Biochemist: Which surface does the nanobody cover on this DUF1653 domain-containing protein from Microbacterium? Here are the sequences.

Target: MGLPSGAQGGSHRRREDNMDRVIDPRFESRQVTDDEWLIVDHRYGPNDLRGTVACVYRVEDGVVDVVWLRDLPLAGCYQTVFDVLEDIRRFYVHEEHKHLHAV

Starting nanobody: QVQLVETGGGLVQAGGSLRLSCAASGNTSGIAVTGWFRQAPGKQRELVAAILLSRYLLYADSVKGRFTISRDNTKGSVYLQMNSLKPEDTAVYYCAAAVANRRGSTFAYWGRGTQVTVSS

Structure prediction before any mutation:
Amino acid sequence: MGLPSGAQGGSHRRREDNMDRVIDPRFESRQVTDDEWLIVDHRYGPNDLRGTVACVYRVEDGVVDVVWLRDLPLAGCYQTVFDVLEDIRRFYVHEEHKHLHAV
Amino acid sequence: QVQLVETGGGLVQAGGSLRLSCAASGNTSGIAVTGWFRQAPGKQRELVAAILLSRYLLYADSVKGRFTISRDNTKGSVYLQMNSLKPEDTAVYYCAAAVANRRGSTFAYWGRGTQVTVSS
């Protein structure tokens, strides 16, 4: 078990050093309760309901159910909230690639 | 399965208030999200408010601070209190319910809708 590097190196500069993420952090999970998360799309303002992609519910260890607020052709059940988020990101990476194909 | 019935629509002057009610009957145990949609003539249907299983509340920016969604846990009824109504709130309002673990369809159950008309 290695030491977590998330100790935040002690830098207090106000810029988020985590902005060095290579990919766009468009989609994030926000925990509402111990058993409930929202998946948020940051391309919408914080007050825009269209920015809530899904509600995710823990059913038991290793099982989460998804209620899609955005109509996506994705599964309704996953092992973790992280798997939901990754499936959404994977879907939208494909959509962005289509736009780069346009001549 | 689930039947949803909206009541409480009507004609109201701008600045007025209405309270919509959504009664659910049947097997409601699979419902995780209940929401209010509205559709104005010539416009797409839009979600304006939703209440999650945890009672977390979601609102469209256009209604935030004016509309309040709530749920009576003993009856299972869901309400939309609409205050400071504007003519642009004129629409048919639908109650809808989403079930978990459904692929490709977010809201499986819909009421027939109730008309809200806000006159200037």

Structural biologist: Mostly strands, bearing target Glu36, Cys55, Tyr57 and Asp65 through Trp68, plus neighboring Asn47 and Leu49. The binder's CDR2 lies over Glu36 and Leu49, CDR1 meets Tyr57, and CDR3 follows the stretch from Asp65. Numbering is sequential along each chain, with no antibody scheme. Every structure and binding effect we discuss is computed, not measured.

Biochemist: Would the binder lose grip with L52R+S54R in CDR2?

Structural biologist: Yes, its predicted grip loosens drastically. Binder Leu52 originally rests against target Glu36 and Cys55, and binder Ser54 hydrogen-bonds to that glutamate. With the arginines, no reliable placement emerges. Their charge looks complementary, but they may be too bulky.

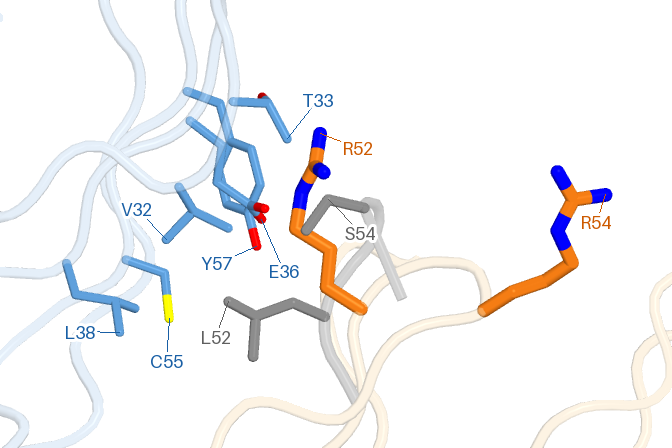
L52R+S54R overlaid on the earlier pose near target Glu36 and Cys55, with old side chains gray, new ones orange and target residues blue. Throughout, dashed lines are the polar contacts of just the one model drawn; the text goes by what most predictions agree on, which may be fewer bonds.

Biochemist: Can L53F+L58I+Y59F+A100S be regarded as beneficial?

Structural biologist: No, it is predicted to be highly detrimental. Binder Leu53 lies against target Tyr57, a contact phenylalanine gives up. The other three positions keep similar contacts, which makes position 53 a suspect without isolating it.

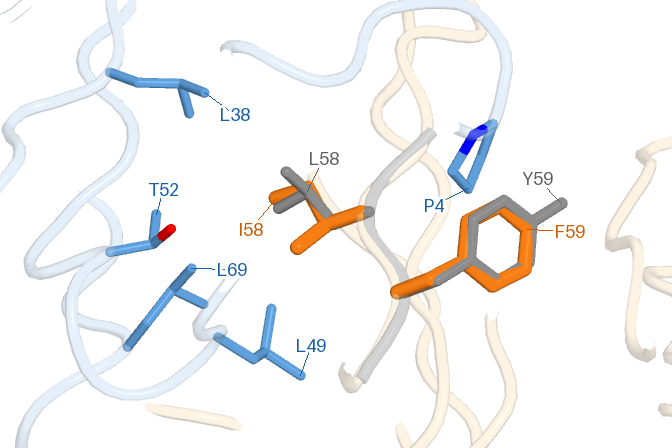
L58I and Y59F near target Leu38 and Leu49, with the old binder overlaid on the new pose.

Biochemist: Is A100L, in CDR3, worth pursuing?

Structural biologist: Yes, it is predicted to bind better and becomes the reference, the design that subsequent mutations build on and are compared with. Alanine touches only target Asp65, while leucine also reaches target Tyr57. Added nonpolar contact plausibly helps, though the pose also shifts, bringing binder Val33 onto target Cys55 and binder Ala98 onto target Val67.

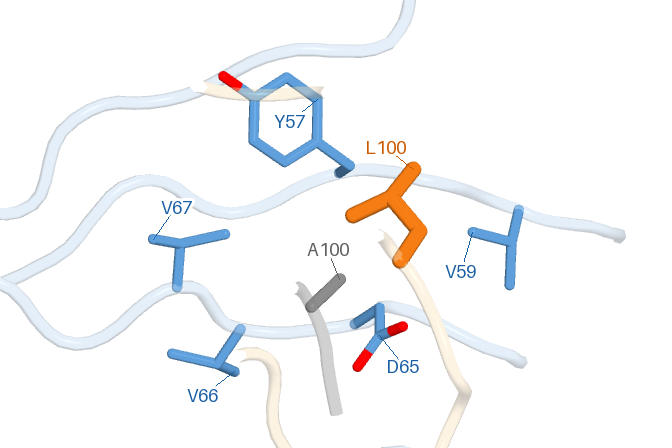
A100L beside target Tyr57, Asp65 and Val67.

Biochemist: Should we expect improvement from V33I+F107Y?

Structural biologist: No, expect a steep decline. In CDR1, Ile33 keeps valine's contacts and adds target Tyr57, but in CDR3, Tyr107 largely loses phenylalanine's hold on target Leu69. Backbone hydrogen bonds to target Glu36 and Val66 also disappear. Even small additions may unsettle this fit.

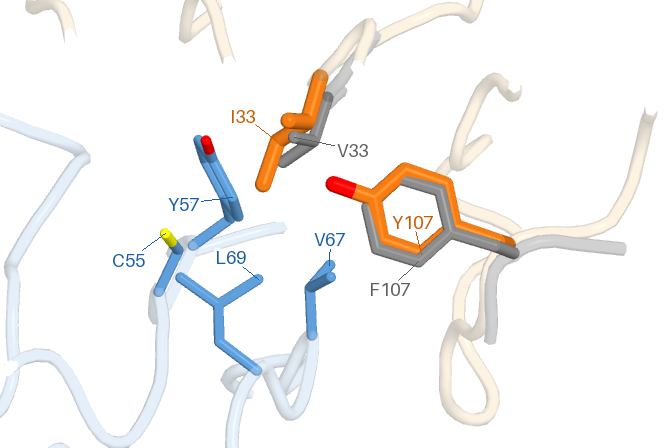
V33I+F107Y with target Cys55, Tyr57, Val67 and Leu69.

Biochemist: Is the effect of S54G on affinity positive, negative or null?

Structural biologist: Strongly negative, by prediction. Binder Ser54 bonds to target Glu36 through both hydroxyl and backbone, whereas glycine makes no lasting contact here. Binder Val33 also leaves target Cys55 and Val67. With these CDR2 neighbors, serine appears to anchor the loop.

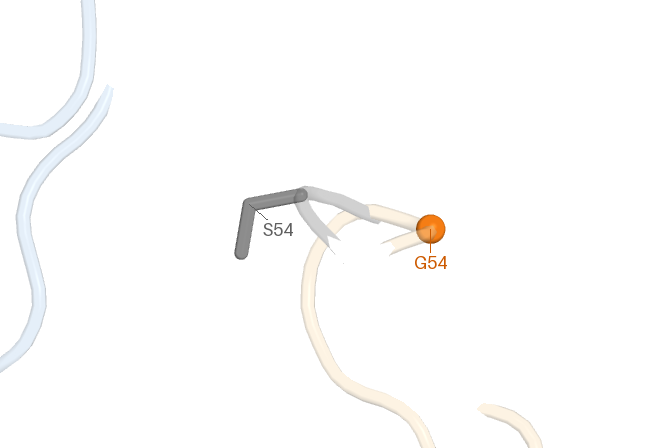
S54G with the old binder overlaid on the new pose and no target residue near enough to draw.

Biochemist: Would S54Q+N101S weaken the grip?

Structural biologist: Yes, the modelled grip is far looser. Binder position 54 loses its bonds to target Glu36, position 101 loses its backbone bond to target Asp65, and the pose moves. Glutamine can donate hydrogen bonds, but may be too long to replace serine.

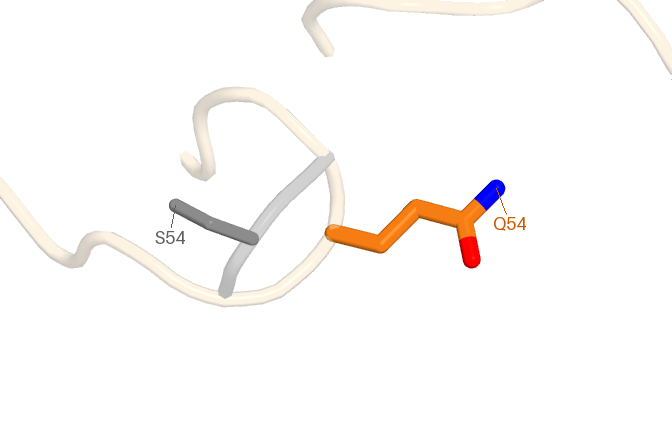
S54Q with the old binder superimposed on the new pose, no target residue lying close enough to show.

Biochemist: Does S54K+G104N benefit engagement?

Structural biologist: No, the prediction is much worse. Binder Lys54 leans on target Thr33 and Glu36 without a salt bridge or serine's hydrogen bonds. Binder Asn104 loses glycine's faint contacts, and its neighbor Ser105 lets go of target Val66 and Val67. Either loop could be responsible.

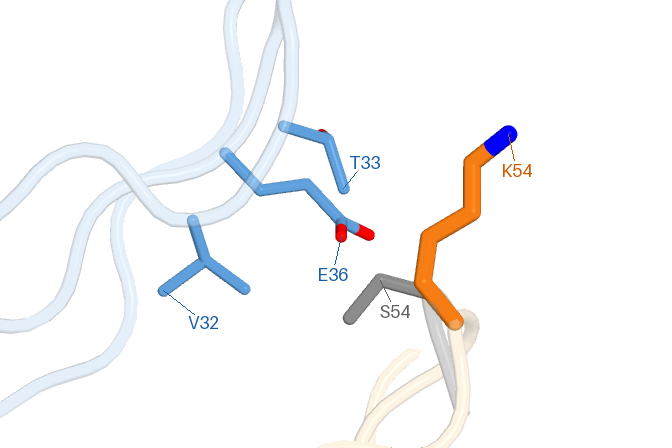
S54K near target Val32, Thr33 and Glu36.

Biochemist: Is L52N+G104R worth pursuing for binding?

Structural biologist: No, it is predicted to bind far worse. Binder Asn52 trades leucine's packing for a hydrogen bond to target Glu36, and binder Arg104 gains a salt bridge with target Asp71. Meanwhile, binder Ser105 loses its backbone pairing with target Val66. Attractive new polar contacts need not add up to a better interface.

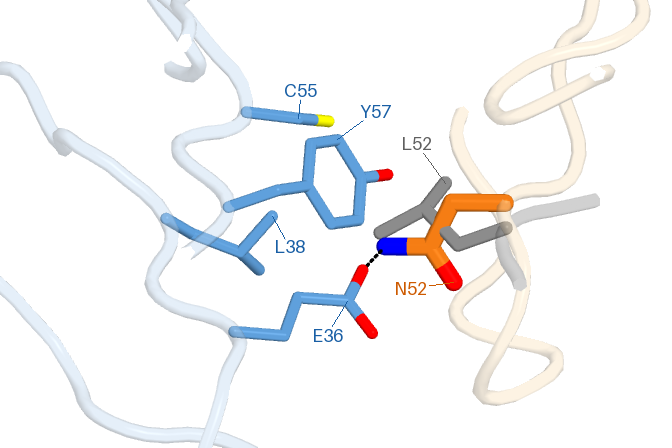
L52N among target Glu36, Leu38, Cys55 and Tyr57.

Biochemist: If we introduce L53F+L100I+N101L+S105V, should the binder improve?

Structural biologist: No, expect a large decline. Binder Phe53 only grazes target Tyr57, and binder Ile100 keeps that tyrosine but leaves target Asp65. Binder Leu101 and Val105 lose backbone bonds to target Asp65 and Val66. Hydrophobic residues branched near the backbone may follow this strand poorly, though the four mutations cannot be separated.

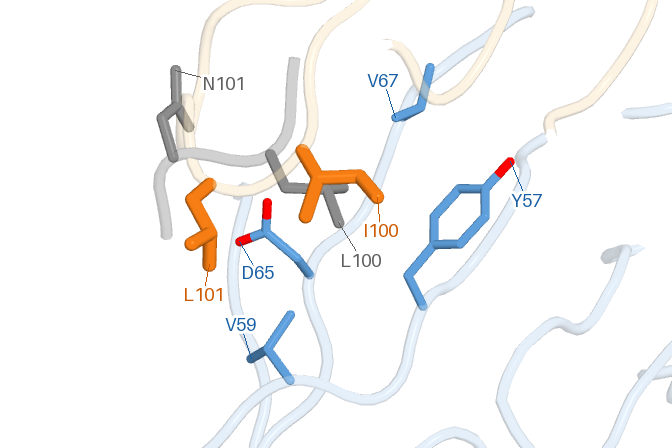
L100I and N101L near target Tyr57, Asp65 and Val67.

Biochemist: Which way does G104S+S105A move affinity?

Structural biologist: The computed effect is essentially null, so the reference stays. Binder position 104 gives up only glancing contacts. Ala105 pairs its backbone with target Trp68, where serine pairs with target Val66, so one bond may compensate for the other.

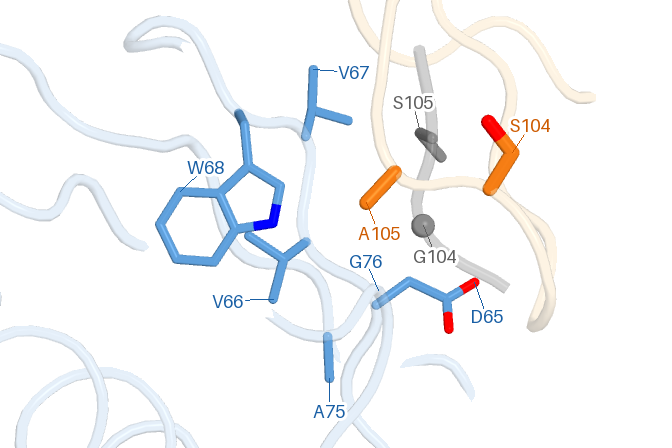
G104S+S105A alongside target Val66, Val67 and Trp68.

Biochemist: Would the grip loosen with L52T+L57P?

Structural biologist: No, it is predicted to tighten, and this becomes the reference. Binder Thr52 replaces leucine's packing with a hydrogen bond to target Glu36. Binder position 57, previously without stable contact, now bonds through its backbone to target Asn47, as does binder Tyr59. Proline may stiffen CDR2 in a suitable shape. Asn52 also bonds to Glu36 in a poorly faring variant, so that bond alone guarantees nothing.

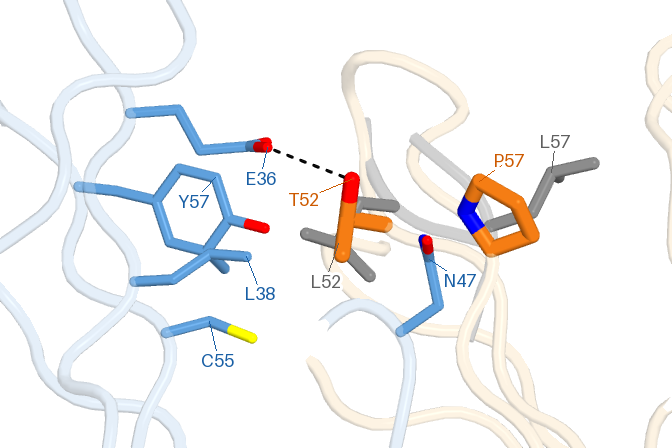
L52T+L57P with target Glu36, Asn47 and Cys55.

Biochemist: Can S54G+R55G+Y56I+N101D be considered beneficial?

Structural biologist: Yes, it is predicted to help, and all four carry forward into the reference. Binder Gly54 keeps the backbone bond to target Glu36, and binder Leu53 adds another. Binder Ile56 retains tyrosine's contacts with target Val32 and Leu38 but releases Asn47. Binder position 55 makes no firm contact either way, and Asp101 loses asparagine's bond to target Asp65, against which binder Arg102 now settles. S54G alone is damaging in round five, so its effect seems to depend on its neighbors, perhaps including Thr52.

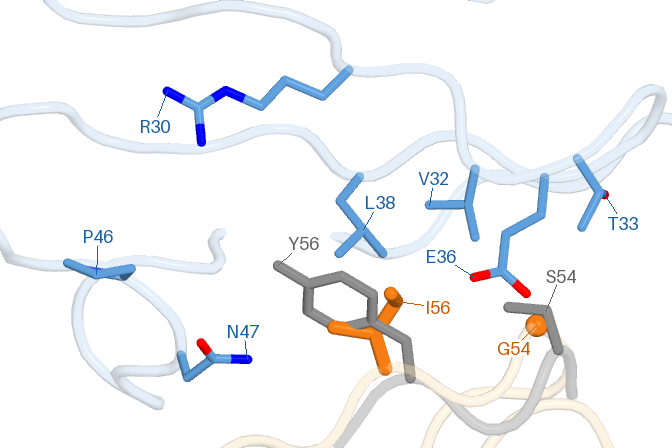
Y56I and S54G near target Val32, Glu36 and Leu38.

Biochemist: Is L58F+A98P+G104S+T106V a variant to pursue?

Structural biologist: No, predicted binding is worse. Binder Phe58 extends leucine's contacts to target Leu38 and Asp48, and Pro98 still touches target Val67. But binder Val106 leaves target Trp68, Ser104 sits clear of the target, and binder Ala32 and Leu53 lose interactions with target Tyr57. The scattered losses may outweigh the larger ring's gains.

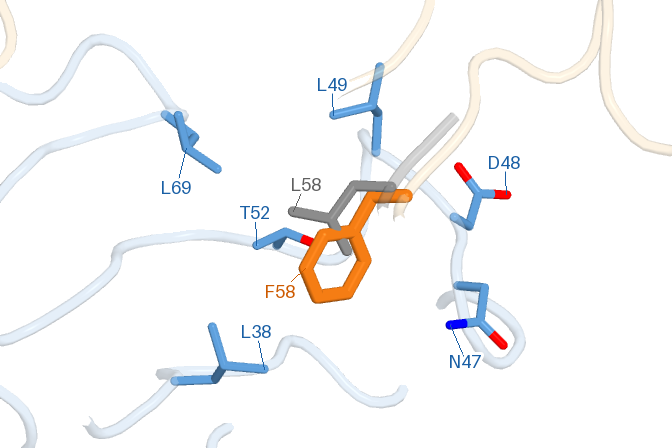
L58F among target Leu38, Asn47, Asp48 and Leu49.

Biochemist: Should we expect V33N+L53G+R103W+G104A to improve the binder?

Structural biologist: No, expect no meaningful change, and the reference stands. Binder Asn33 keeps valine's packing and hydrogen-bonds to target Tyr57. Binder Gly53 exchanges leucine's packing on that tyrosine for a backbone bond, while still holding target Glu36. These polar contacts may offset the lost packing. Binder positions 103 and 104 contribute little before or after.

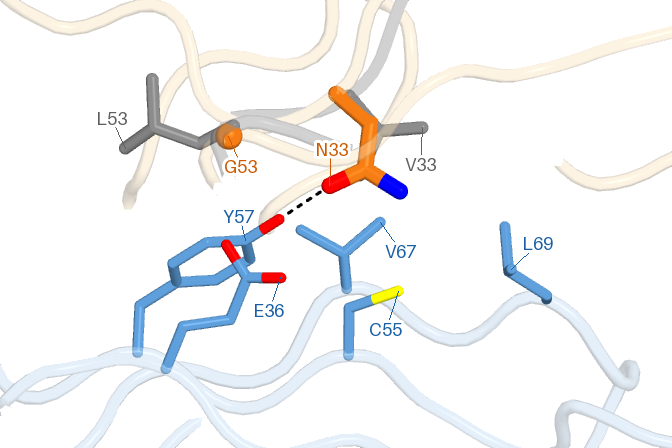
V33N and L53G near target Glu36, Cys55 and Tyr57.

Biochemist: Is T52Y+V99M positive, negative or null for affinity?

Structural biologist: Sharply negative in the prediction. Binder Thr52 hydrogen-bonds to target Glu36, while Val99 merely brushes target Val67. The variant has no dependable pose, so its contacts are unknown. As with arginine, bulk at position 52 is a plausible cause, though neither substitution comes alone.

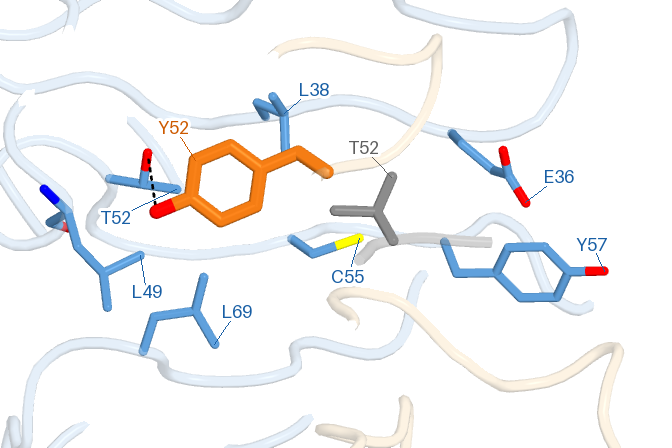
T52Y near target Glu36, Leu38 and Cys55.

Biochemist: Would L100P+R103P cost any grip?

Structural biologist: No, the predicted grip stays about the same, so the reference is kept. Binder Pro100 holds target Asp65 and swaps leucine's contact with target Tyr57 for Val67, perhaps an equivalent nonpolar partner. Binder position 103 has little contact to lose. The salt bridge from binder Arg102 to target Glu60 disappears without evident cost.

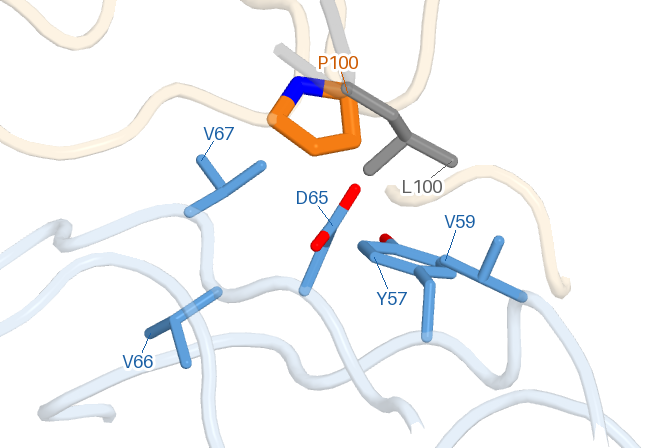
L100P beside target Tyr57, Asp65 and Val67.

Biochemist: Is P57Y+L100R beneficial?

Structural biologist: No, it is predicted to be detrimental. Tyrosine at binder position 57 loses proline's backbone bond to target Asn47. Binder Arg100 touches target Tyr57 but leaves Asp65, despite their opposite charges, and binder Val33 and Ala98 slip off target Val67. Lost loop rigidity or a charge amid nonpolar packing could explain it.

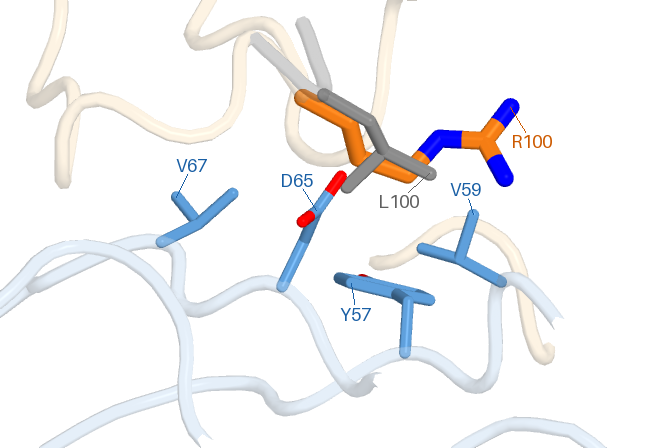
L100R near target Tyr57, Asp65 and Val67.

Biochemist: Does A32L+V33H+L53D+R102I merit pursuing?

Structural biologist: No, it is predicted to bind much worse. Binder Leu32 loses alanine's backbone bond to target Tyr57, although binder His33 and Asp53 both gain bonds there. Asp53 puts a negative charge beside target Glu36, and binder Ile102 abandons arginine's contacts with target Glu60, Asp65 and Cys77. Repulsion and lost CDR3 contacts probably both contribute.

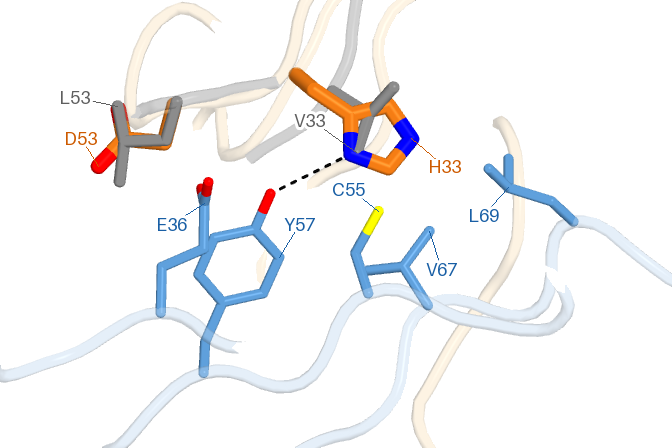
V33H and L53D near target Glu36, Cys55 and Tyr57.

Biochemist: Which design comes out best overall?

Structural biologist: The round twelve reference, carrying L52T+S54G+R55G+Y56I+L57P+A100L+N101D. It is predicted to bind far better than the start, with a confidently modelled interface.

Final nanobody: QVQLVETGGGLVQAGGSLRLSCAASGNTSGIAVTGWFRQAPGKQRELVAAITLGGIPLYADSVKGRFTISRDNTKGSVYLQMNSLKPEDTAVYYCAAAVLDRRGSTFAYWGRGTQVTVSS

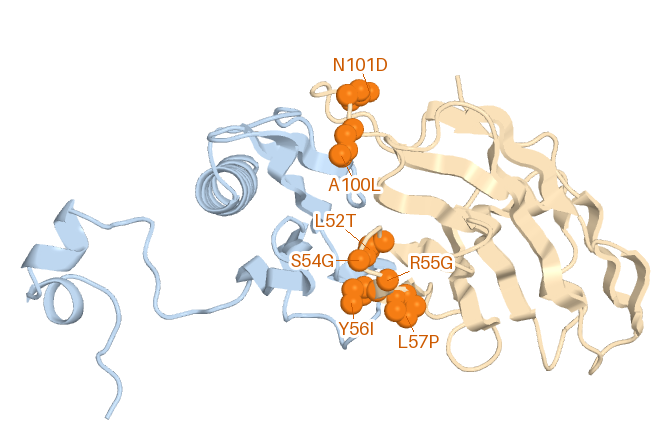
The whole final complex, target pale blue and binder pale orange, with side chains that differ from the start as orange spheres.

Biochemist: What does this target want from a binder?

Structural biologist: The predictions favor a compact CDR2 that hydrogen-bonds to target Glu36, through binder Thr52 and the backbone at 53 and 54. Further along, they favor binder Pro57 and Tyr59 making backbone bonds to target Asn47, with hydrophobic Ile56 against target Val32 and Leu38, and Leu58 against target Leu49. Most of these features arrive in groups, so individual credit is uncertain.

Around target Tyr57 and Val67, they favor modest side chains: binder Ala32, Val33 and especially Leu100, the only gain from a lone mutation. Binder Arg102 suits the acidic target Glu60 and Asp65, while binder Thr106 and Phe107 cover target Trp68 and Leu69. Binder position 103 looks tolerant.

They disfavor variants with bulk at binder position 52, long side chains at 54, phenylalanine or aspartate at 53, or arginine at 100. Glycine at 54 is favored only within the remodelled CDR2, and an added contact is a poor bargain when the surrounding backbone bonds come undone.